# Designing a minibinder against benzoylsuccinyl-CoA thiolase

A surface built from strands and loops poses a double chemical problem: its nonpolar side chains need cover from water, while any polar groups buried alongside them need hydrogen-bond partners. This site on bacterial benzoylsuccinyl-CoA thiolase mixes aromatic, aliphatic and polar residues, and a 72-residue minibinder has to accommodate them all. Every structure here is predicted, and every binding outcome is inferred from those predictions rather than measured.

Target sequence: MGGSTVANEQKTRVAAQEGWFVVDEKPRLIGLHDASSGSYFFPKDVSIVRAPGHAEAELKEVELSQTGKLWSYTTNHYQPPEPYVSPDPFVPYTVAAVELTKERMVVLGQLAAGVDPATLEVGQEMELVLGTLYEDDEHEYVVWNWRPTGAEAA

Starting binder: GIIFYAAVYYLKDKEFAKAELDEAEEILEEYKKKYNSAEIEVALKLVKKMKKKVDEDDDGDYNVPVSLYPLH

Each variant is made from, and compared with, the template, meaning the best design so far. All substitutions are in the binder.

## 1. S37D and A38P

Q: What happens with S37D and A38P, where a loop enters helix 2?

A: The variant is a far poorer predicted binder, and the template stays. Binder S37 hydrogen-bonds to target Y84, while the backbone of A38 bonds to target N76. Aspartate adds charge and proline lacks a backbone NH, so either could explain why no reliable pose emerges.

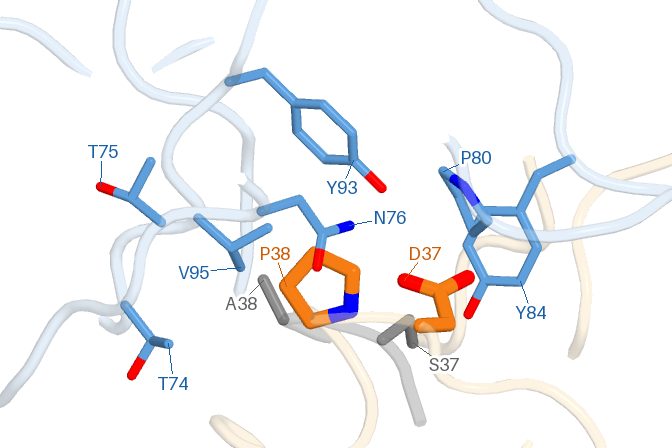
S37D and A38P overlaid on the template's pose near target T74, N76 and Y84, with old side chains gray, new ones orange and target residues blue. The close-ups each come from a single predicted structure, whose polar contacts are dashed; a bond that most other predictions lack is treated as absent in the text.

## 2. E20S and E39L

Q: How do E20S in helix 1 and E39L in helix 2 fare?

A: The pair underperforms in silico and is dropped. Binder E20 only grazes target R50, whereas E39 hydrogen-bonds to target Y93 and rests against Y93 and V95. The variant's placement is uncertain, and this pairing cannot separate the two effects.

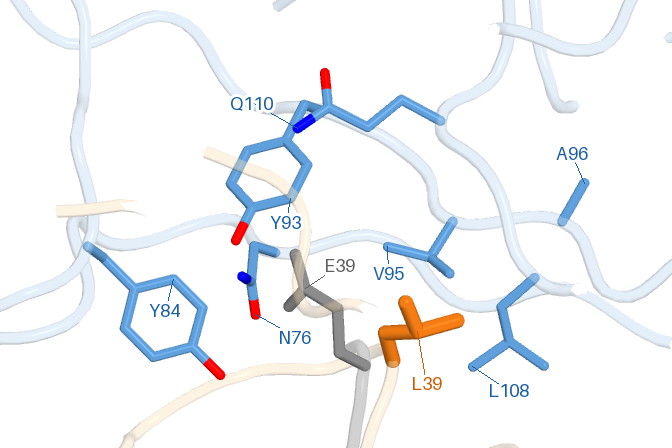
E39L overlaid on the template's pose near target N76, Y93 and V95.

## 3. E39L

Q: What does E39L do alone?

A: Its predicted effect is negative, so glutamate stays. This substitution is enough to leave the pose unresolved. Leucine offers a greasy surface but cannot hydrogen-bond to target Y93, suggesting that the glutamate's polar tip matters.

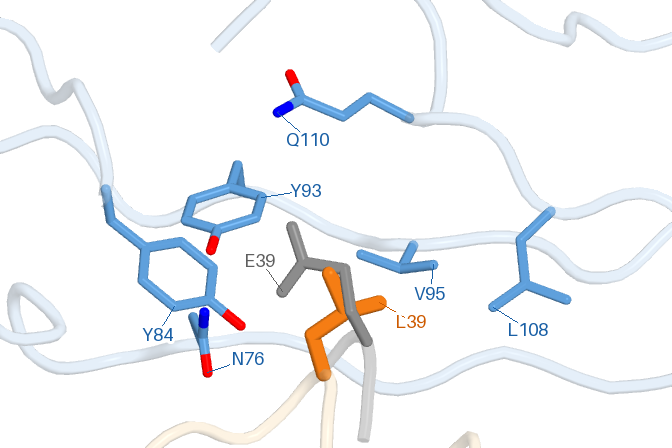
E39L overlaid on the template's pose near target Y84, Y93 and V95.

## 4. Y5E and D13K

Q: What follows from the loop substitutions Y5E and D13K?

A: They are computed to be strongly unfavorable and are discarded. Binder Y5 lies against target W20, F42, P43 and W144, while D13 has no lasting contact. No dependable pose remains. Putting a carboxylate among those nonpolar rings is the likelier cause, though it is not tested alone.

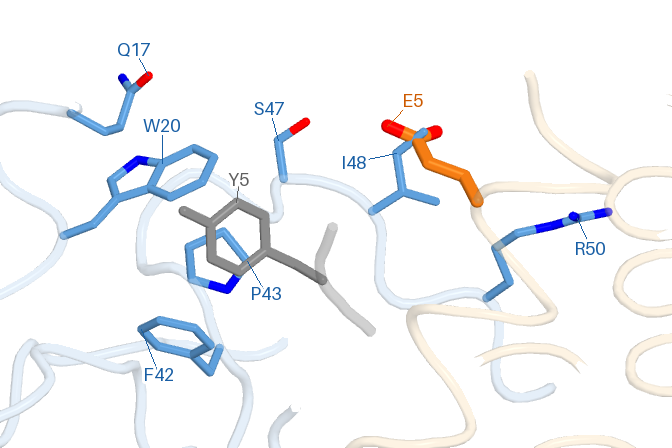
Y5E overlaid on the template's pose near target W20, F42 and P43.

## 5. S37T and V42L

Q: What if each side chain gains a carbon, through S37T in the loop and V42L in helix 2?

A: This is a better predicted binder and becomes the template. Binder T37 keeps the hydrogen bond to target Y84 and also reaches P80. Binder L42 retains target Y73, T74, V95 and L108 and adds S72. Fuller packing may outweigh losses elsewhere, including the bond from binder K45 to target T74, but neither substitution can claim the credit alone.

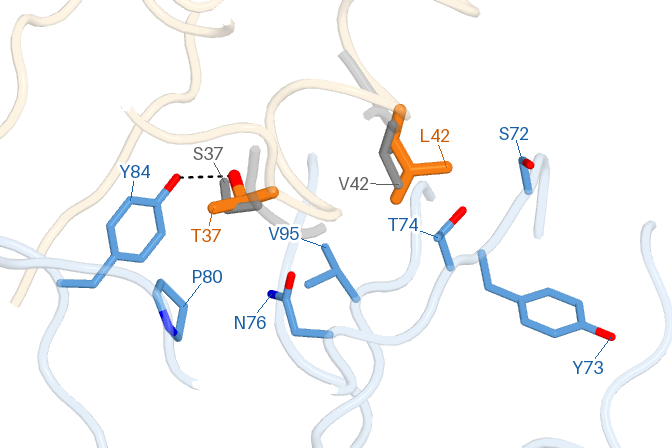
S37T and V42L with target S72, Y73, T74, P80, Y84 and V95.

## 6. E41Y

Q: How does an aromatic ring fare in helix 2, with E41Y?

A: Predicted binding is essentially unchanged, so the template stands. Binder E41 skims target T74; tyrosine settles against it, and the pose shifts. The added contact brings no evident benefit.

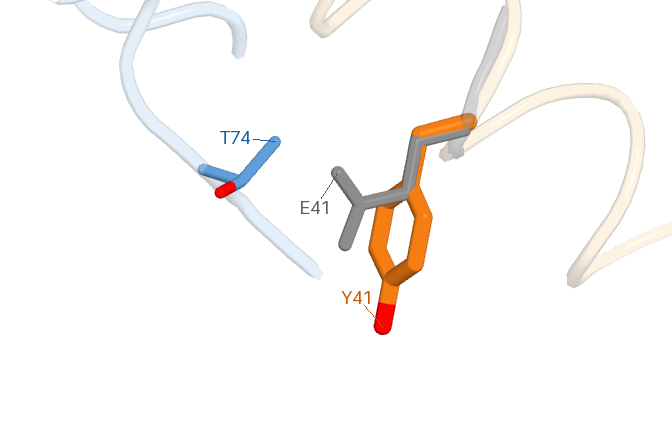
E41Y with target T74.

## 7. A6I and I40V

Q: What comes of A6I in the first loop and I40V in helix 2?

A: The computed effect is neutral, and neither is kept. As the pose shifts, binder position 6 goes from brushing target F42 and P43 to brushing L108. Position 40 stays at the fringe of target Y84. Both seem too peripheral for these size changes to matter.

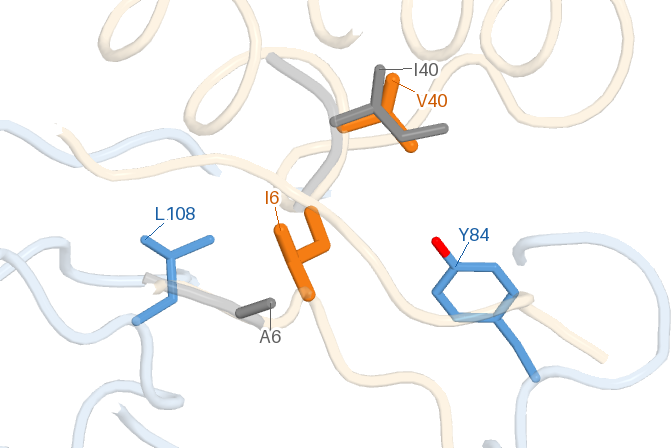
A6I and I40V near target Y84 and L108, with the earlier binder overlaid on the variant's pose.

## 8. Y35E and L42T

Q: What is the effect of Y35E in helix 1 with L42T in helix 2?

A: By the model, this variant is much less likely to bind, and it is set aside. Binder Y35 covers target P81, P83 and Y84, all of which glutamate abandons. Binder T42 holds only target T74 and V95. The pose moves, and binder T37 loses its bond to target Y84. Removing nonpolar surface from both patches probably loosens the fit.

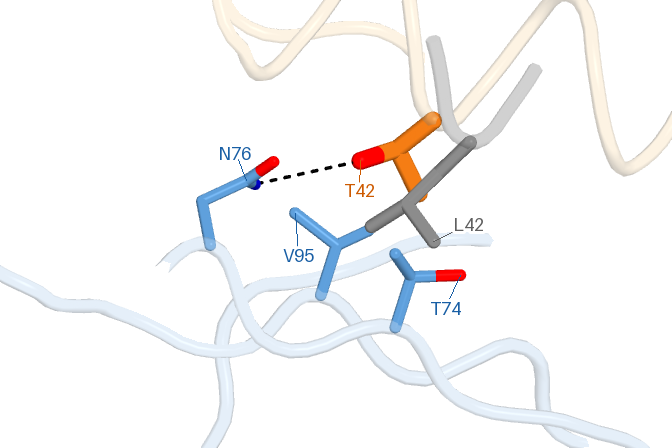
L42T near target T74, N76 and V95, with the earlier binder overlaid on the variant's pose.

## 9. K34R and L42R

Q: How do two helical arginines, K34R and L42R, perform?

A: They underperform badly in silico, leaving the template in place. Binder K34 hardly meets target P81, but L42 nestles against target Y73, V95 and L108. No trustworthy pose is found, plausibly because arginine brings charge and extra length to that largely nonpolar patch.

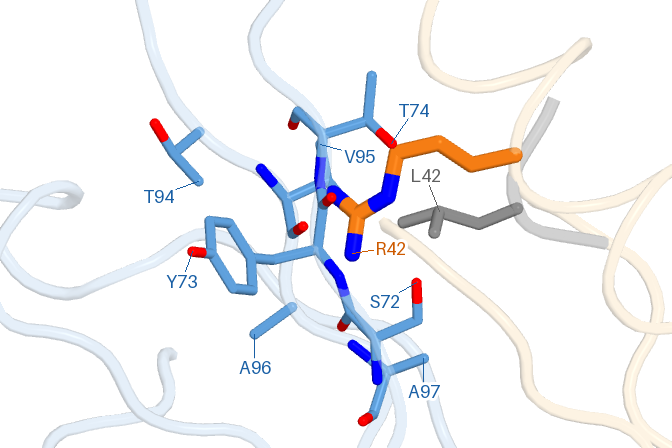
L42R overlaid on the template's pose near target Y73, T74 and V95.

## 10. L46R

Q: What about L46R, one turn farther along helix 2?

A: The predicted effect is strongly negative, and leucine is retained. Binder L46 sits against target W71 and V106; with arginine, the model cannot place the binder with confidence. Shielding a charge from water between these hydrophobic residues is probably costly.

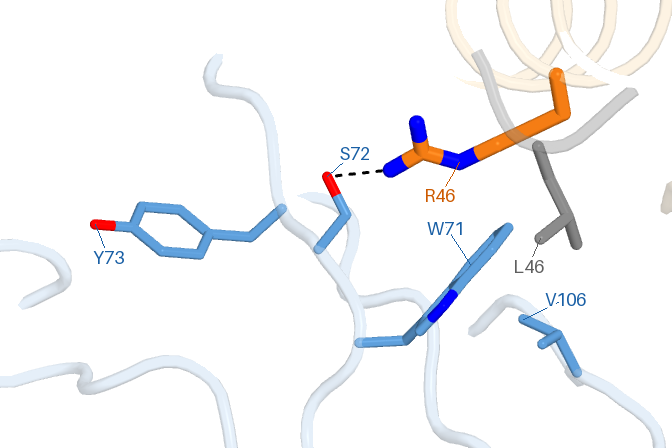
L46R with target W71, Y73 and V106.

## 11. L42F and N63D

Q: What happens when L42F in helix 2 accompanies N63D in strand 2?

A: The result is a much poorer predicted binder and is not kept. No clear pose survives. Phenylalanine may be too bulky for leucine's place against target Y73 and V95. Binder N63 hydrogen-bonds to the backbone of target R104, and aspartate cannot donate such a bond. Either change could be responsible.

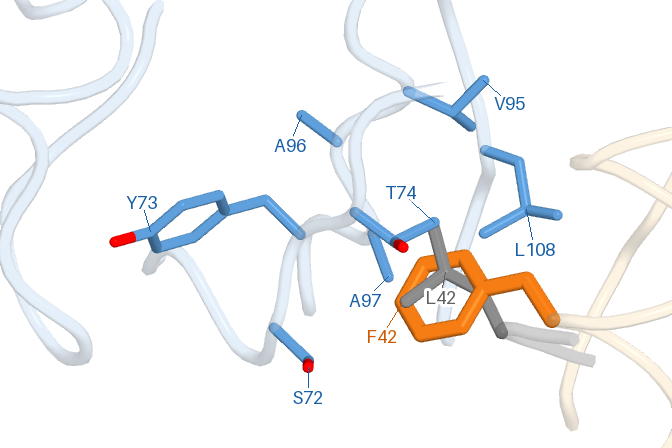
L42F with target Y73, T74, V95 and L108.

## 12. I2M and V66R

Q: How do the loop substitutions I2M and V66R compare with the template?

A: They outperform it in silico, and both are carried forward. Binder I2 rests on target P83, whereas methionine only grazes Y84, V85 and L133. Binder V66 has no stable contact; arginine lies against target R50 despite their like charges. Binder F16 also gains target A51. These mixed changes do not clearly explain the improvement.

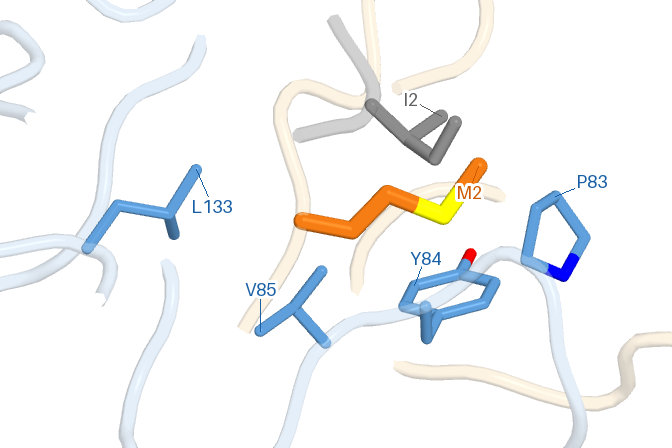
I2M with target P83, Y84, V85 and L133.

## 13. T37D

Q: What does T37D do in the loop before helix 2?

A: It is computed to be highly unfavorable, so threonine stays. Aspartate gives up threonine's contacts with target P80 and Y84, including the hydrogen bond. The pose shifts, and binder Y35 leaves target P83 and Y84. Since serine and threonine both bond to Y84, this spot seems to suit a small, neutral hydroxyl group.

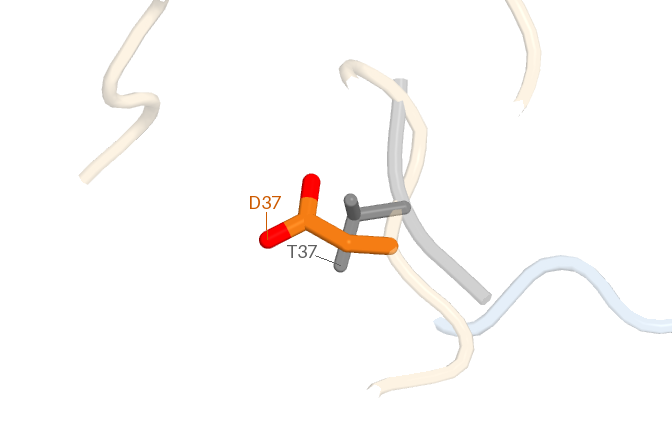
T37D, with the earlier binder overlaid on the variant's pose.

## 14. G1V

Q: What follows from G1V at the amino terminus?

A: The variant is about as likely to bind, by the model, and is not adopted. Binder G1 makes a backbone hydrogen bond with target V85, while valine packs against that residue instead. One interaction may simply offset the other.

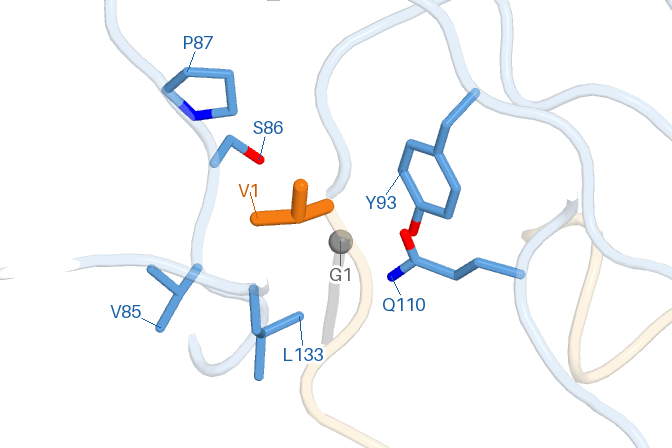
G1V with target V85, S86, P87 and Y93.

## 15. Y69S

Q: How does Y69S fare in the binder's last loop?

A: It is a far poorer predicted binder, so tyrosine remains. Binder Y69 has no persistent target contact, yet serine leaves the pose uncertain. The contacts do not explain this; the ring might support the binder's own fold.

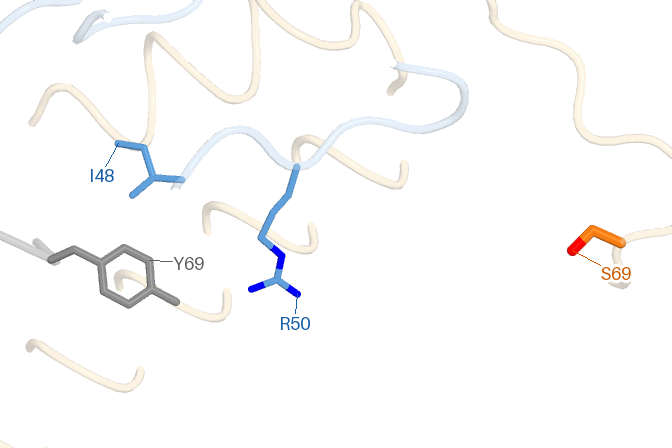
Y69S overlaid on the template's pose near target I48 and R50.

## 16. Y10N

Q: What happens when Y10N replaces a ring with an amide in strand 1?

A: The predicted effect is positive, and this becomes the template. Binder Y10 merely brushes target S39. Asparagine pairs backbone to backbone with target Y40, hydrogen-bonds to the backbones of E103 and R104, and packs against M105. A short amide appears well suited to these backbone groups. Meanwhile, binder E23 loses its salt bridge to target R50, and binder R66 no longer crowds that same positive charge.

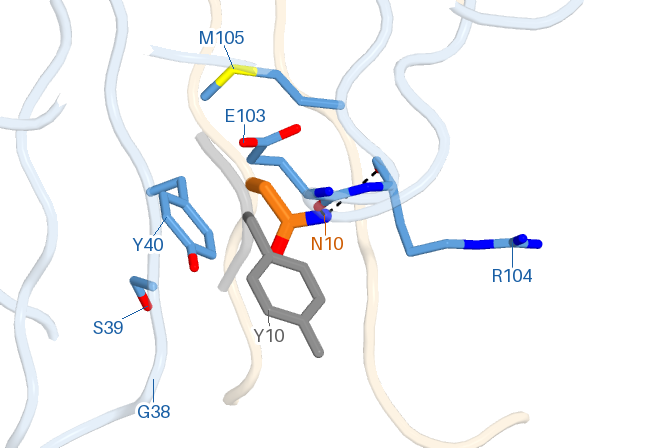
Y10N with target S39, Y40, E103, R104 and M105.

## 17. N63K and Y69F

Q: What comes of N63K in strand 2 with Y69F in the last loop?

A: This variant underperforms in silico and is dropped. Binder N63 hydrogen-bonds to the backbones of target R104 and V106 and packs against M105 and V106; lysine only skims M105. Binder position 69 lacks lasting target contact with either ring. The lost bonds are the likelier cause, though Y69F may contribute.

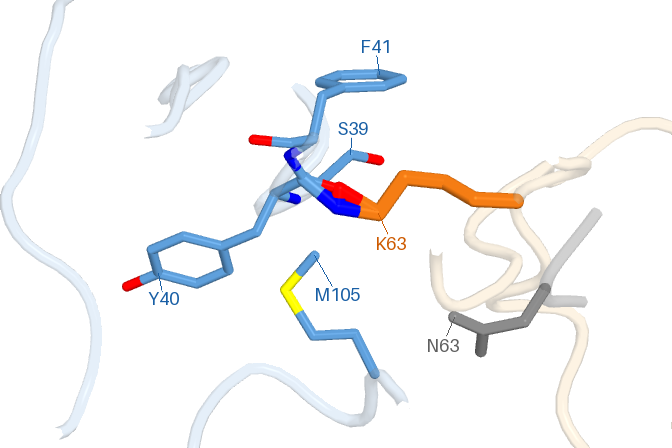
N63K near target F41 and M105, with the earlier binder overlaid on the variant's pose.

## 18. V8N and N63K

Q: What if N63K is paired with V8N in strand 1?

A: The pair is computed to be unfavorable, and the template holds. Binder position 8 switches its backbone pairing from target F42 to Y40 and gains a bond to the E103 backbone, while binder N10 loses target M105. Binder K63 again forfeits asparagine's bonds, now lying beside positively charged target R104. Both lysine variants point to the value of N63, although neither isolates it.

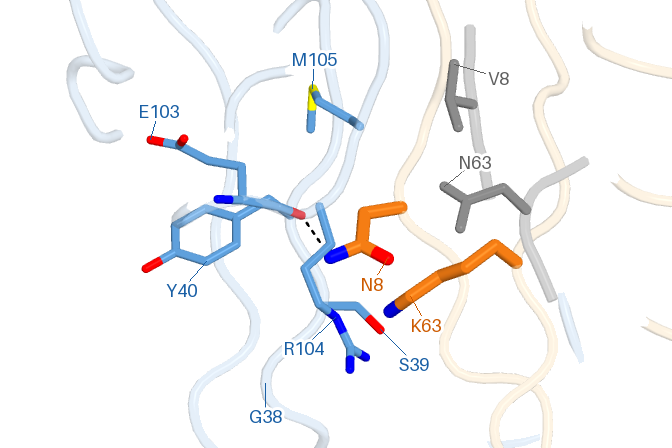
V8N and N63K near target Y40, E103, R104 and M105, with the earlier binder overlaid on the variant's pose.

## 19. Y9R

Q: How does Y9R perform in strand 1?

A: It makes no appreciable difference in silico, so tyrosine stays. Binder Y9 touches target F41 and V49, and arginine keeps only F41. Binder Y69 gains target W20, which may compensate.

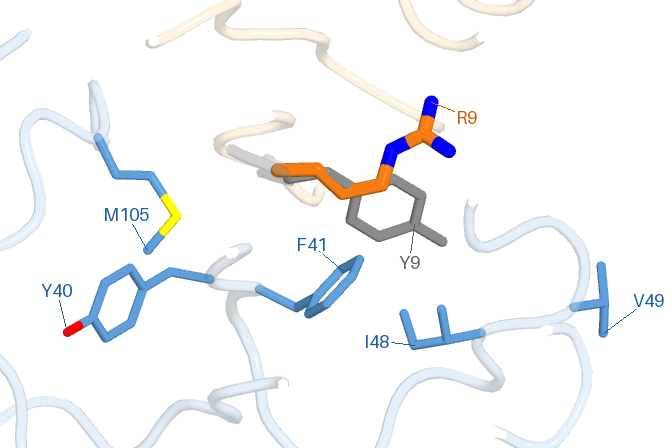
Y9R with target F41, I48 and V49.

## The final design

The best design is variant 16, carrying I2M, Y10N, S37T, V42L and V66R. It is a far better predicted binder than the start, with a confidently modelled interface.

Final binder: GMIFYAAVYNLKDKEFAKAELDEAEEILEEYKKKYNTAEIELALKLVKKMKKKVDEDDDGDYNVPRSLYPLH

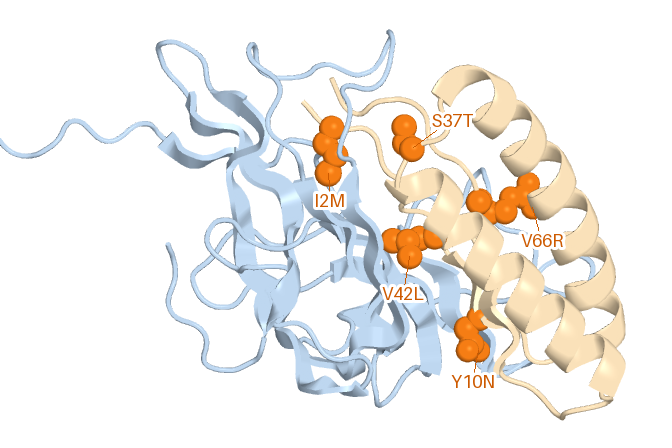
The final complex, with the target pale blue, the binder pale orange and side chains that differ from the start as orange spheres.

## What this target wants

The predictions favor nonpolar packing framed by specific hydrogen bonds. On binder helix 2, they favor leucine at 42 against target Y73, T74 and V95, and leucine at 46 against target W71 and V106. Binder position 39 suits glutamate, bonding to target N76 and Y93. Target P80, P81, P83 and Y84 are met by an aromatic ring at binder position 35 and a small hydroxyl side chain at 37.

Along the binder's strands, the model favors backbone pairing with target Y40 and F42, plus asparagines at 10 and 63 that bond to the target backbone at E103, R104 and V106.

The predictions disfavor aspartate at binder position 37, leucine at 39, arginine at 46 and serine at 69. Less certainly, because these come only in pairs, they argue against glutamate at 5 or 35, proline at 38, threonine, arginine or phenylalanine at 42, and aspartate or lysine at 63. The substitutions tried at binder positions 1, 6, 9, 40 and 41 leave predicted binding about the same.